Reading a leucine-lined helical surface: a nanobody study guide

The target is a TPR-like protein from Pleosporomycetidae, perhaps one domain of a longer chain. Such proteins stack short helices into surfaces that often bind other proteins. This site poses a mixed chemical problem: leucines on the helices offer a greasy surface, while glutamates and arginines around them need charged or polar partners. A binder has to satisfy both.

Target sequence: MYQRALQGKEKAGVPEHSILKELNNLGILYKNLGRLNEAEKMYQRALQGYEKAWGPEHTSTLNTVNNLGLLYADLGRHNEAEKMYHRALNGFEKRLGYEHERCRRLRRVLAALERSL

The binder is a nanobody, which reaches its target mainly through three loops, CDR1 to CDR3. Residues are counted along each chain as shown.

Starting nanobody: EVQLQASGGGLVQPGGSLRLSCAASGITSSILAISWYRQAPGKQREVVATIIRSGYTFYQDSVEGRFTISRDMAKNTVYLQMNSLKPEDTAVYFCNAIARTGRGGSYWGQGTQVTVSS

In silico complex, binder last:
């Protein structure tokens, strides 16, 4: 019934972009509610779909990678946060340029994280 | 505000089926996701299945293929059809809603016991 209509929104086992955006937004909401483990699961599902359908350096992929970095920092998982921030930064530098304001902010976030250890 | 009422638990034999219901009331148009969780004695509560606003569904690996989450929009009710039940499915089942009410909210229903025993 309703499930069958939604399964028609998948392409090769990957949810459509609108569903991946919905999952990413739920991740943000779960994080704001303090439901950090649920937030991680939502972001990971969104990330897996974005990577498969749009590639590892697509803007939507990189936005979700950045969100995971923020979440891991809140969880105290600093090594994982650092890996996510580096991935997001490398991708945004390629797409937006080294001096883009988003890249400058991300470098400041990384520097602060690495100092706090 | 959202209120949830879960029902449909019971005692079944292994291989049996049950259908749980989670009836939502209040500001139901604000609901963004409904999930079924379960908690066995001495275990942490774990998510079993989720249906999000668009109707997309996903499942814990151990229940995929056996459980189906669905909804009836007219009745504001989400169902969990549980087939091929196993003793390890024995737990109290809870439904949870995530809603955009003000700054966002999480709402829990009362639990319903599912017991799978020969």
């Amino acid at each position: 019934m309703y499930q069958r209509a939604l399964q028609g929104k998948e392409k090769a086992g990957v949810p459509e972009h609108s569903i991946l955006k919905e999952l990413n937004n739920l991740g943000i909401l779960y994080k704001n509610l303090g439901r950090l483990n649920e937030a991680e699961k939502m972001y990971q599902r969104a990330l897996q779909g974005y990577e498969k359908a749009w590639g590892p350096e697509h803007t939507s992929t990189l936005n979700t990678v950045n969100n995971l970095g923020l979440l891991y920092a809140d969880l105290g998982r600093h090594n994982e946060a650092e890996k996510m921030y580096h991935r997001a930064l490398n991708g945004f530098e390629k797409r937006l340029g080294y001096e883009h304001e988003r890249c400058r902010r991300l470098r400041r976030v990384l520097a602060a994280l690495e100092r706090s250890l | 505000e959202v209120q949830l009422q879960a029902s449909g638990g019971g005692l079944v034999q292994p291989g049996g089926s049950l259908r749980l219901s989670c009836a939502a009331s209040g500001i139901t148009s604000s609901i963004l996701a409904i999930s079924w969780y379960r908690q066995a004695p001495g275990k942490q509560r774990e998510v079993v299945a989720t249906i999000i606003r668009s109707g997309y569904t996903f499942y814990q690996d151990s229940v995929e293929g056996r459980f189906t989450i669905s909804r009836d929009m007219a009745k504001n009710t989400v169902y969990l059809q549980m087939n091929s039940l196993k003793p390890e499915d024995t737990a109290v089942y809870f439904c949870n809603a995530i809603a955009r009410t003000g700054r966002g909210g999480s709402y829990w229903g009362q639990g319903t016991q599912v017991t799978v025993s020969s």

All structures and rankings here are computed predictions, and no experiment has tested them. Each design is compared with the parent, the best design so far, which at first is the starting nanobody.

1. In CDR2, Ser54 hydrogen-bonds to target Glu22 through both backbone and side chain, and to target Tyr2 through its backbone. In CDR3, Ser106 hydrogen-bonds to target Arg35. What happens with S54R and S106E together? Prediction: the design ranks far worse, and the parent stays. The model finds no reliable placement, so there are no new contacts to read. Arg is much larger than Ser and may crowd position 54, but the pair doesn't show which replacement does the harm.

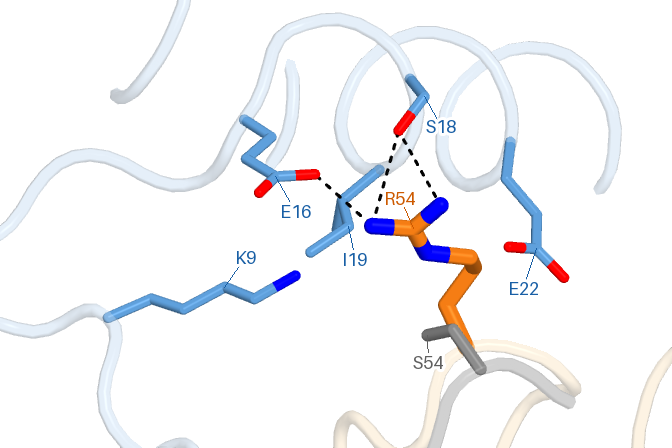
Close-up of S54R, with the old side chain gray, the new one orange and target residues, including Glu22 and Ile19, blue. Here and below, any dashes link polar atoms that lie close in one sampled model; the text goes by what most predictions agree on, which may be fewer bonds.

2. Ile98, in CDR3, packs against target Leu29, Tyr30 and Leu33, near the Ser106 bond to target Arg35. How does the parent respond to I98F plus S106L? Prediction: by the model, this design is far less likely to bind, and it is set aside. Its pose is too uncertain to yield contacts. One likely factor is that Leu106 has no polar group to replace serine's hydrogen bond, though I98F could matter as much.

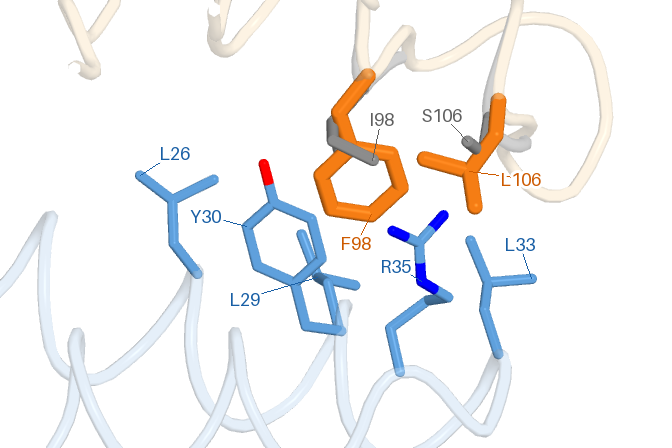
Close-up of I98F and S106L near target Leu29, Tyr30, Leu33 and Arg35.

3. Gly55, in CDR2, only grazes target Tyr2 and Leu6, while Ile98 covers the Leu29, Tyr30 and Leu33 patch. What do G55W and I98T do? Prediction: the design ranks far worse, leaving the parent in place. Again no dependable interface emerges. Thr is more polar than Ile and probably suits a greasy patch less well, but the bulky Trp arrives at the same time.

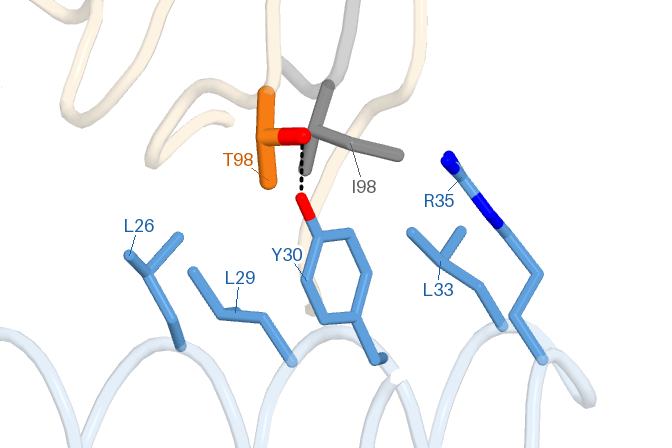
Close-up of I98T near target Leu29, Tyr30 and Leu33.

4. Arg53 and Ser54 sit side by side in CDR2. Arg53 bonds to target Glu22 through its backbone, and Ser54 through backbone and side chain. What follows from R53P with S54Q? Prediction: much less likely to bind, by the model, so the parent is kept. The binder's position can't be assigned with confidence. Pro restricts the backbone, which may disturb a stretch that relies on backbone bonds; the share due to Gln54 is unknown.

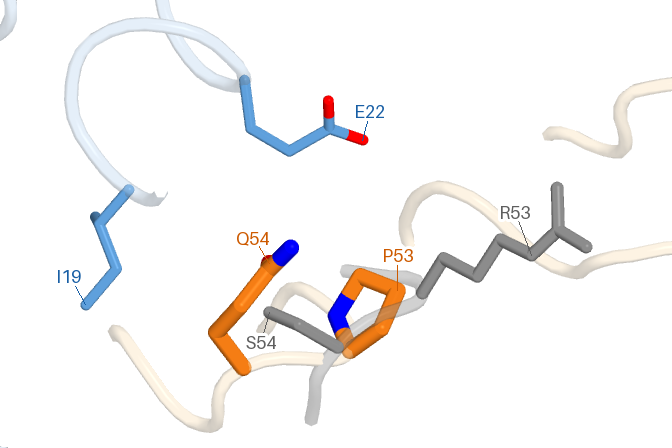
Close-up of R53P and S54Q near target Ile19 and Glu22.

5. Now Arg53, with its backbone bond to target Glu22, becomes Asn, and Gly55, with its slight touches on target Tyr2 and Leu6, becomes Trp. Where does R53N plus G55W rank? Prediction: far worse than the parent, which remains. The model gives no trustworthy pose. A large Trp where Gly has no side chain may be hard to accommodate, but R53N isn't tested alone.

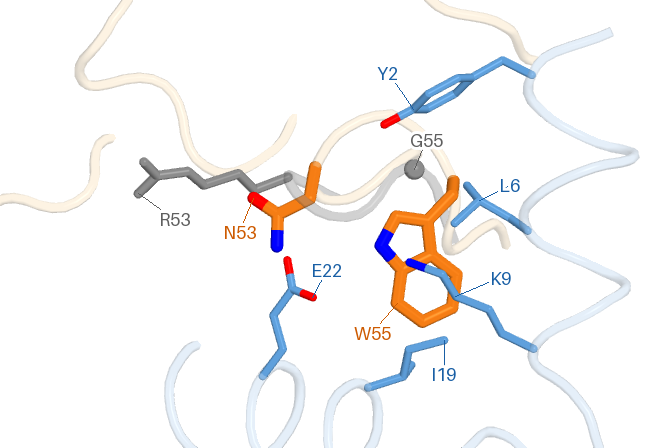
Close-up of R53N and G55W laid onto the earlier design's pose, near target Tyr2, Leu6 and Glu22.

6. Leu32, in CDR1, lightly touches target Glu22, Leu26 and Leu29. Gly55 makes its usual faint contact with target Tyr2 and Leu6. Does the ranking move with L32W and G55L? Prediction: this design is about as likely to bind, by the model, and the parent stays. Trp32 packs on target Asn25 and Leu26, while Leu55 finds no lasting partner. Tyr56 gains a hydrogen bond to target Glu10, but Ile52 loses target Leu23. Gains and losses may roughly cancel.

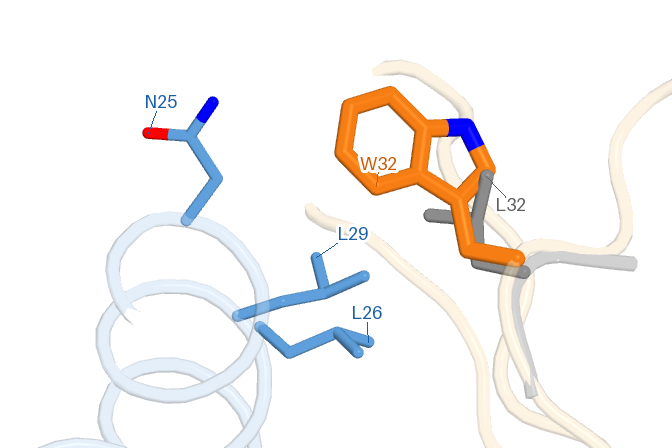
Close-up of L32W near target Asn25, Leu26 and Leu29.

7. Two CDR3 residues make only marginal contacts: Asn96 with target Arg35, and Gly105 with target Leu33. What do N96Q and G105F change? Prediction: the ranking is nearly level, and the parent isn't replaced. Both new side chains still make only marginal contact with the same residues. Elsewhere, Tyr56 packs on and hydrogen-bonds to target Arg45, while Ala33 loses target Leu26. Phe105's greasy bulk probably adds little because it hardly meets the leucine.

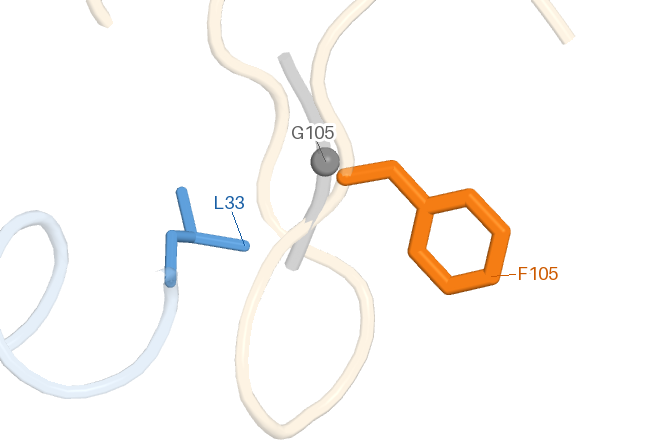
Close-up of G105F near target Leu33.

8. Leu32 again brushes target Glu22, Leu26 and Leu29, and Gly105 brushes target Leu33. How does the parent fare with L32K and G105S? Prediction: the design ranks better and becomes the new parent. Lys32 packs on target Leu29, whereas Ser105 still only skims Leu33. The carbon chain of Lys can lie against a leucine, which may help, but the two replacements aren't separated.

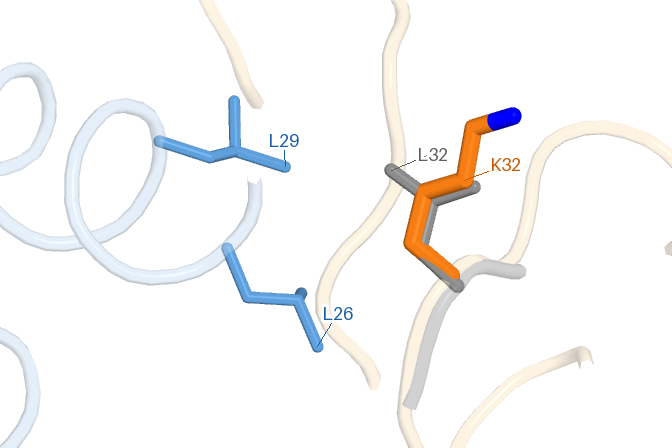
Close-up of L32K near target Leu26 and Leu29.

9. Phe58, in CDR2, packs on target Leu23, Met42 and Arg45. Ala99, in CDR3, lightly meets target Leu29. What is the effect of F58H and A99L on the new parent? Prediction: far less likely to bind, by the model; the parent holds. His58 hydrogen-bonds to target Arg45 but loses the packing, and Leu99 has no stable contact. Tyr56 newly packs on target Leu23 and bonds to Arg45. More polar His probably covers the greasy residues less well, though A99L may contribute.

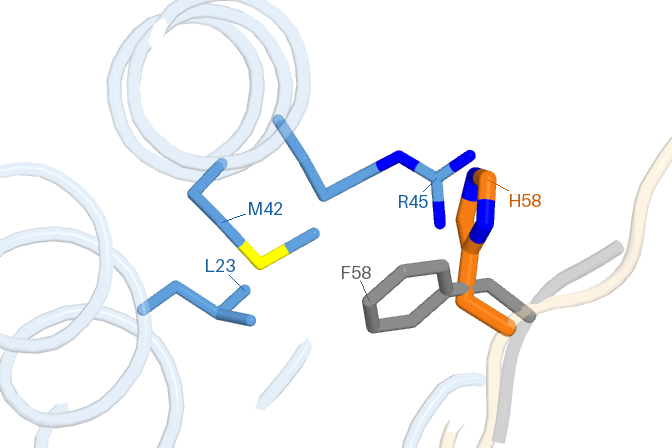
Close-up of F58H near target Leu23, Met42 and Arg45.

10. In CDR3, Arg100 has no steady target contact, and Gly104 lightly touches target Leu29 and Leu33. What do R100Q and G104P bring? Prediction: the model ranks this design better, and both replacements carry forward in a new parent. Pro104 packs on Leu29 and Leu33, while Gln100 just reaches Leu29. The nonpolar ring of Pro plausibly suits the leucines, but R100Q could share the credit.

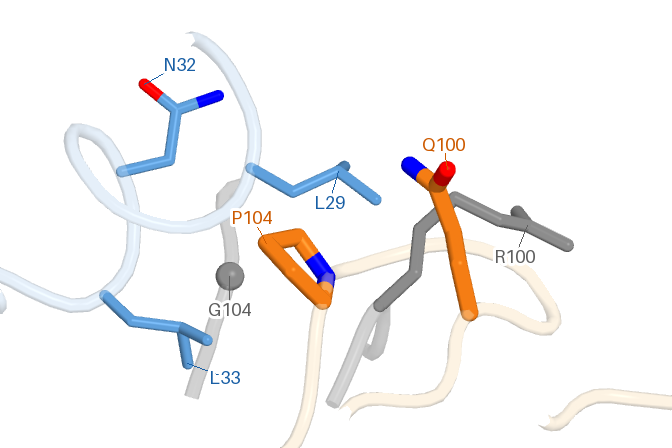
Close-up of R100Q and G104P near target Leu29 and Leu33.

11. Lys32 packs on target Leu29, and Thr57, in CDR2, skims target Leu6, Gln7 and Gly8. What if they become K32Q and T57A? Prediction: about as likely to bind, by the model, so the parent is unchanged. Gln32 still packs on Leu29; Ala57 has no steady contact. Tyr59 gains a backbone hydrogen bond to target Arg45 and Ile98 gains target Leu26, which Ile52 loses. Retained packing at position 32 may explain the small effect.

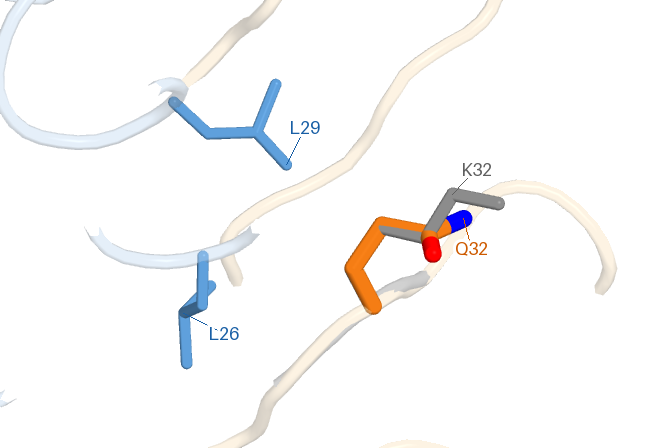
Close-up of K32Q near target Leu26 and Leu29.

12. In this parent, Ser106 packs on target Leu33 and hydrogen-bonds to target Arg35, while Arg53 keeps its backbone bond to target Glu22. What do R53L and S106E do? Prediction: the ranking barely changes, and the parent stays. Leu53 retains the backbone bond. Glu106 forms a salt bridge with Arg35 and packs on it, but the Leu33 packing goes, as does Asn96's hydrogen bond to Arg35. The new charge pairing may offset those losses.

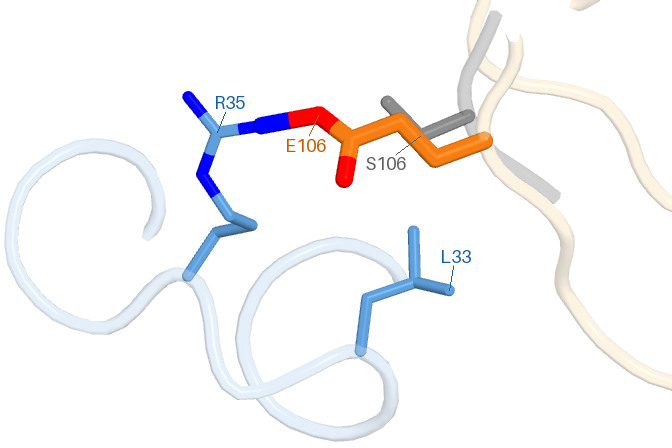
Close-up of S106E near target Leu33 and Arg35.

13. Ser54 bonds to target Glu22 through backbone and side chain; nearby Tyr59 lightly touches target Gln7 and Arg45. How does S54N with Y59Q rank? Prediction: worse, so the parent is retained. Asn54 packs on target Ile19 but loses both bonds to Glu22, and Arg53's backbone bond disappears too. Gln59 only grazes Arg45. Losing polar contacts with Glu22 is a likely cause, with Y59Q a possible contributor.

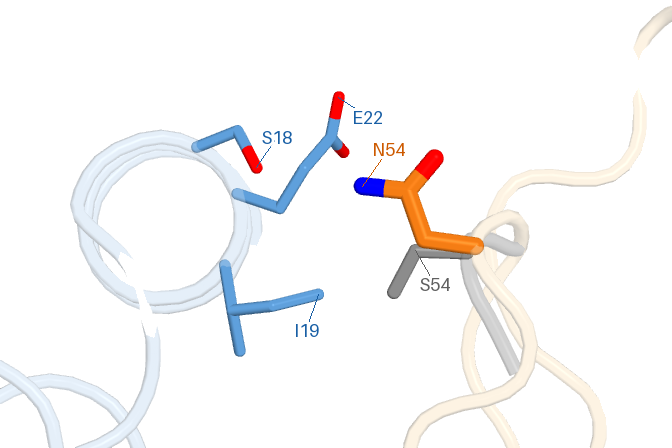
Close-up of S54N near target Ser18, Ile19 and Glu22.

14. Two CDR2 side chains cover much of the target: Ile52 packs on Glu22, Leu23 and Leu26, and Tyr56 on Gly8, Glu10, Pro15 and Ile19. What happens with I52A and Y56R? Prediction: the design is far less likely to bind, by the model, and isn't adopted. No placement is secure enough to describe contacts. Ala's smaller side chain probably covers less of the leucines, but Y56R changes another large contact at once.

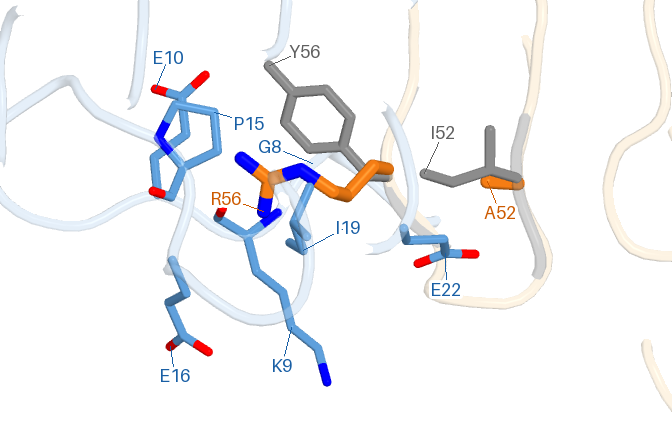
Close-up of I52A and Y56R laid onto the earlier design's pose, near target Pro15, Ile19 and Glu22.

15. Phe58 packs on target Leu23, Met42 and Arg45; Ile98 packs on target Leu29, Tyr30 and Leu33. Where do F58W and I98T leave the design? Prediction: it ranks far worse, and the parent survives. Trp58 packs on target Lys41 instead, and Thr98 keeps Leu29 and Tyr30 but loses Leu33. Tyr56 picks up Leu23. Trp's larger size may prevent it from replacing Phe directly, though I98T clouds the verdict.

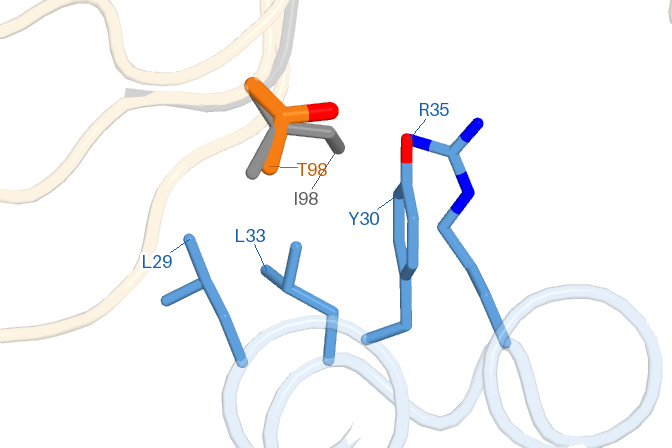
Close-up of I98T near target Leu29, Tyr30 and Leu33.

16. Ser35, in CDR1, slightly touches target Tyr30, and Arg53 bonds to target Glu22 through its backbone. What is the result of S35G and R53Y? Prediction: no real change in rank, and the parent continues. Tyr53 preserves the backbone bond, Gly35 has no steady contact, and Ile52 loses target Leu23. The tolerance at position 53 probably reflects a contact that doesn't depend on its side chain.

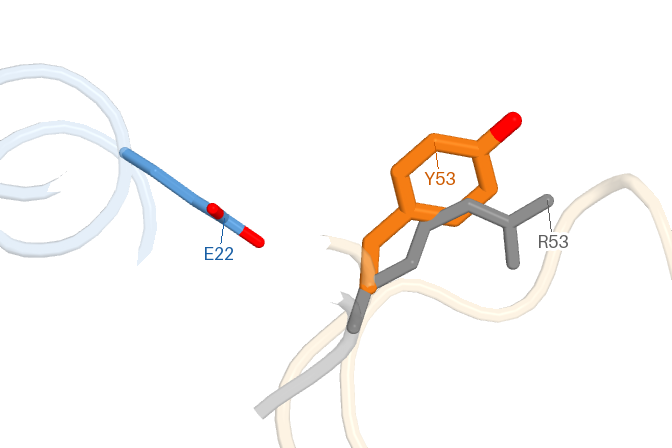
Close-up of R53Y near target Glu22.

17. Gly55 lightly touches target Leu6, Gln7 and Gly8, while Pro104 packs on target Leu29 and Leu33. What do G55S and P104H do? Prediction: much less likely to bind, by the model; the parent stays. The binder shifts, and neither new residue has a steady contact. Lys32 loses Leu29, and the backbone bonds of Arg53 and Ser54 to target Glu22 vanish, although Arg53 gains target Ser18 and Ile19. More polar His may suit the leucines poorly, but G55S isn't excluded.

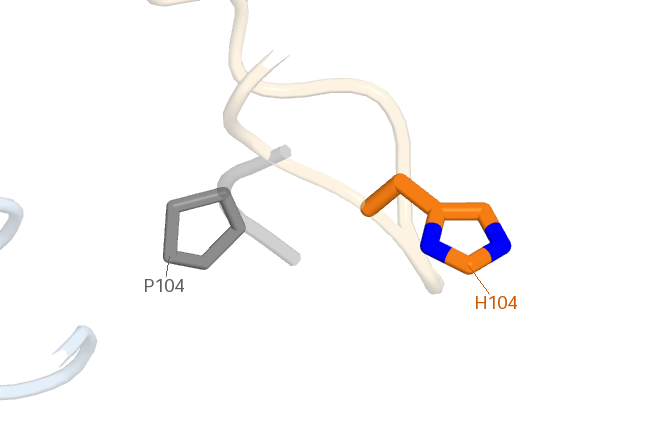
Close-up of P104H with the old binder laid onto the new pose, where no target residue is close enough to be drawn.

18. Tyr56 packs on target Gly8, Glu10, Pro15 and Ile19, and Phe58 on target Leu23, Met42 and Arg45. How do Y56R and F58L rank together? Prediction: far worse than the parent, which is kept. The pose moves. Arg56 holds only Ile19, while Leu58 keeps Met42 and Arg45 but loses Leu23. Losing two aromatic side chains probably reduces coverage, though their shares can't be divided.

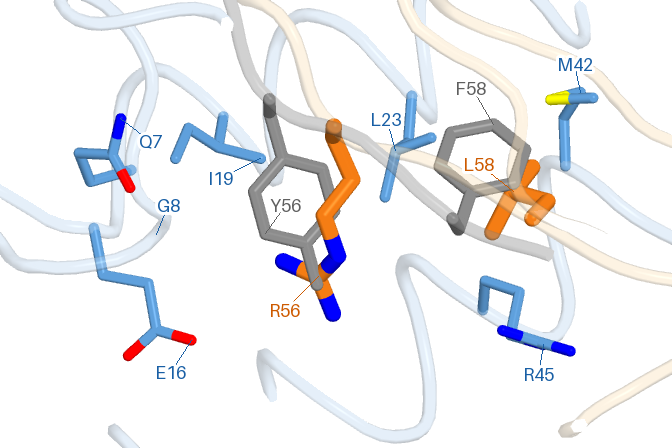
Close-up of Y56R and F58L near target Ile19, Leu23, Met42 and Arg45.

The overall best is therefore the parent from question 10, carrying L32K, R100Q, G104P and G105S. It ranks far better than the starting nanobody, with a confidently predicted interface.

Final nanobody: EVQLQASGGGLVQPGGSLRLSCAASGITSSIKAISWYRQAPGKQREVVATIIRSGYTFYQDSVEGRFTISRDMAKNTVYLQMNSLKPEDTAVYFCNAIAQTGRPSSYWGQGTQVTVSS

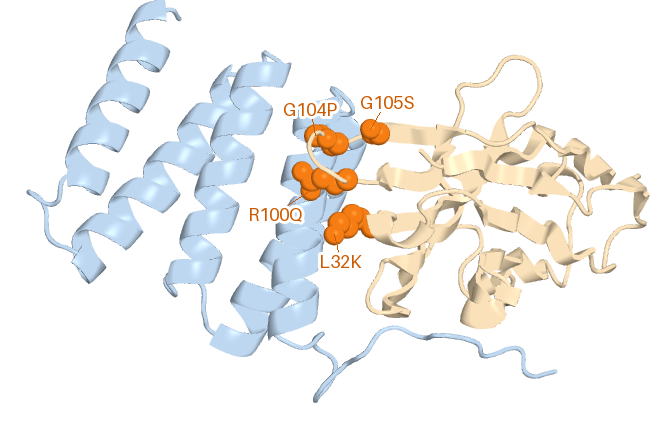
The whole final complex, with the target pale blue, the binder pale orange and the side chains that differ from the start as orange spheres.

What does this target want from a binder? The predictions favor nonpolar side chains over its leucines: Ile52 and Ile98, with Pro104 extending the cover. Every design that changes Ile52 or Ile98 ranks far worse, but always with a second replacement. They also favor aromatic Tyr56 and Phe58; His, Trp and Leu at position 58 all accompany large drops, again in pairs.

Near target Glu22, small, polar Ser54 looks best kept. Position 53 tolerates Leu or Tyr when its backbone bond remains, while Pro is a risk. Near target Arg35, position 106 suits a polar or acidic side chain: Ser works, and Glu can hold rank, though not in every pairing. At position 32, Lys or Gln can pack on target Leu29.

The predictions advise against Trp at position 55, and against trading greasy cover for polarity at 98 or 104. Because replacements came in pairs, these are leads to test singly, not settled rules.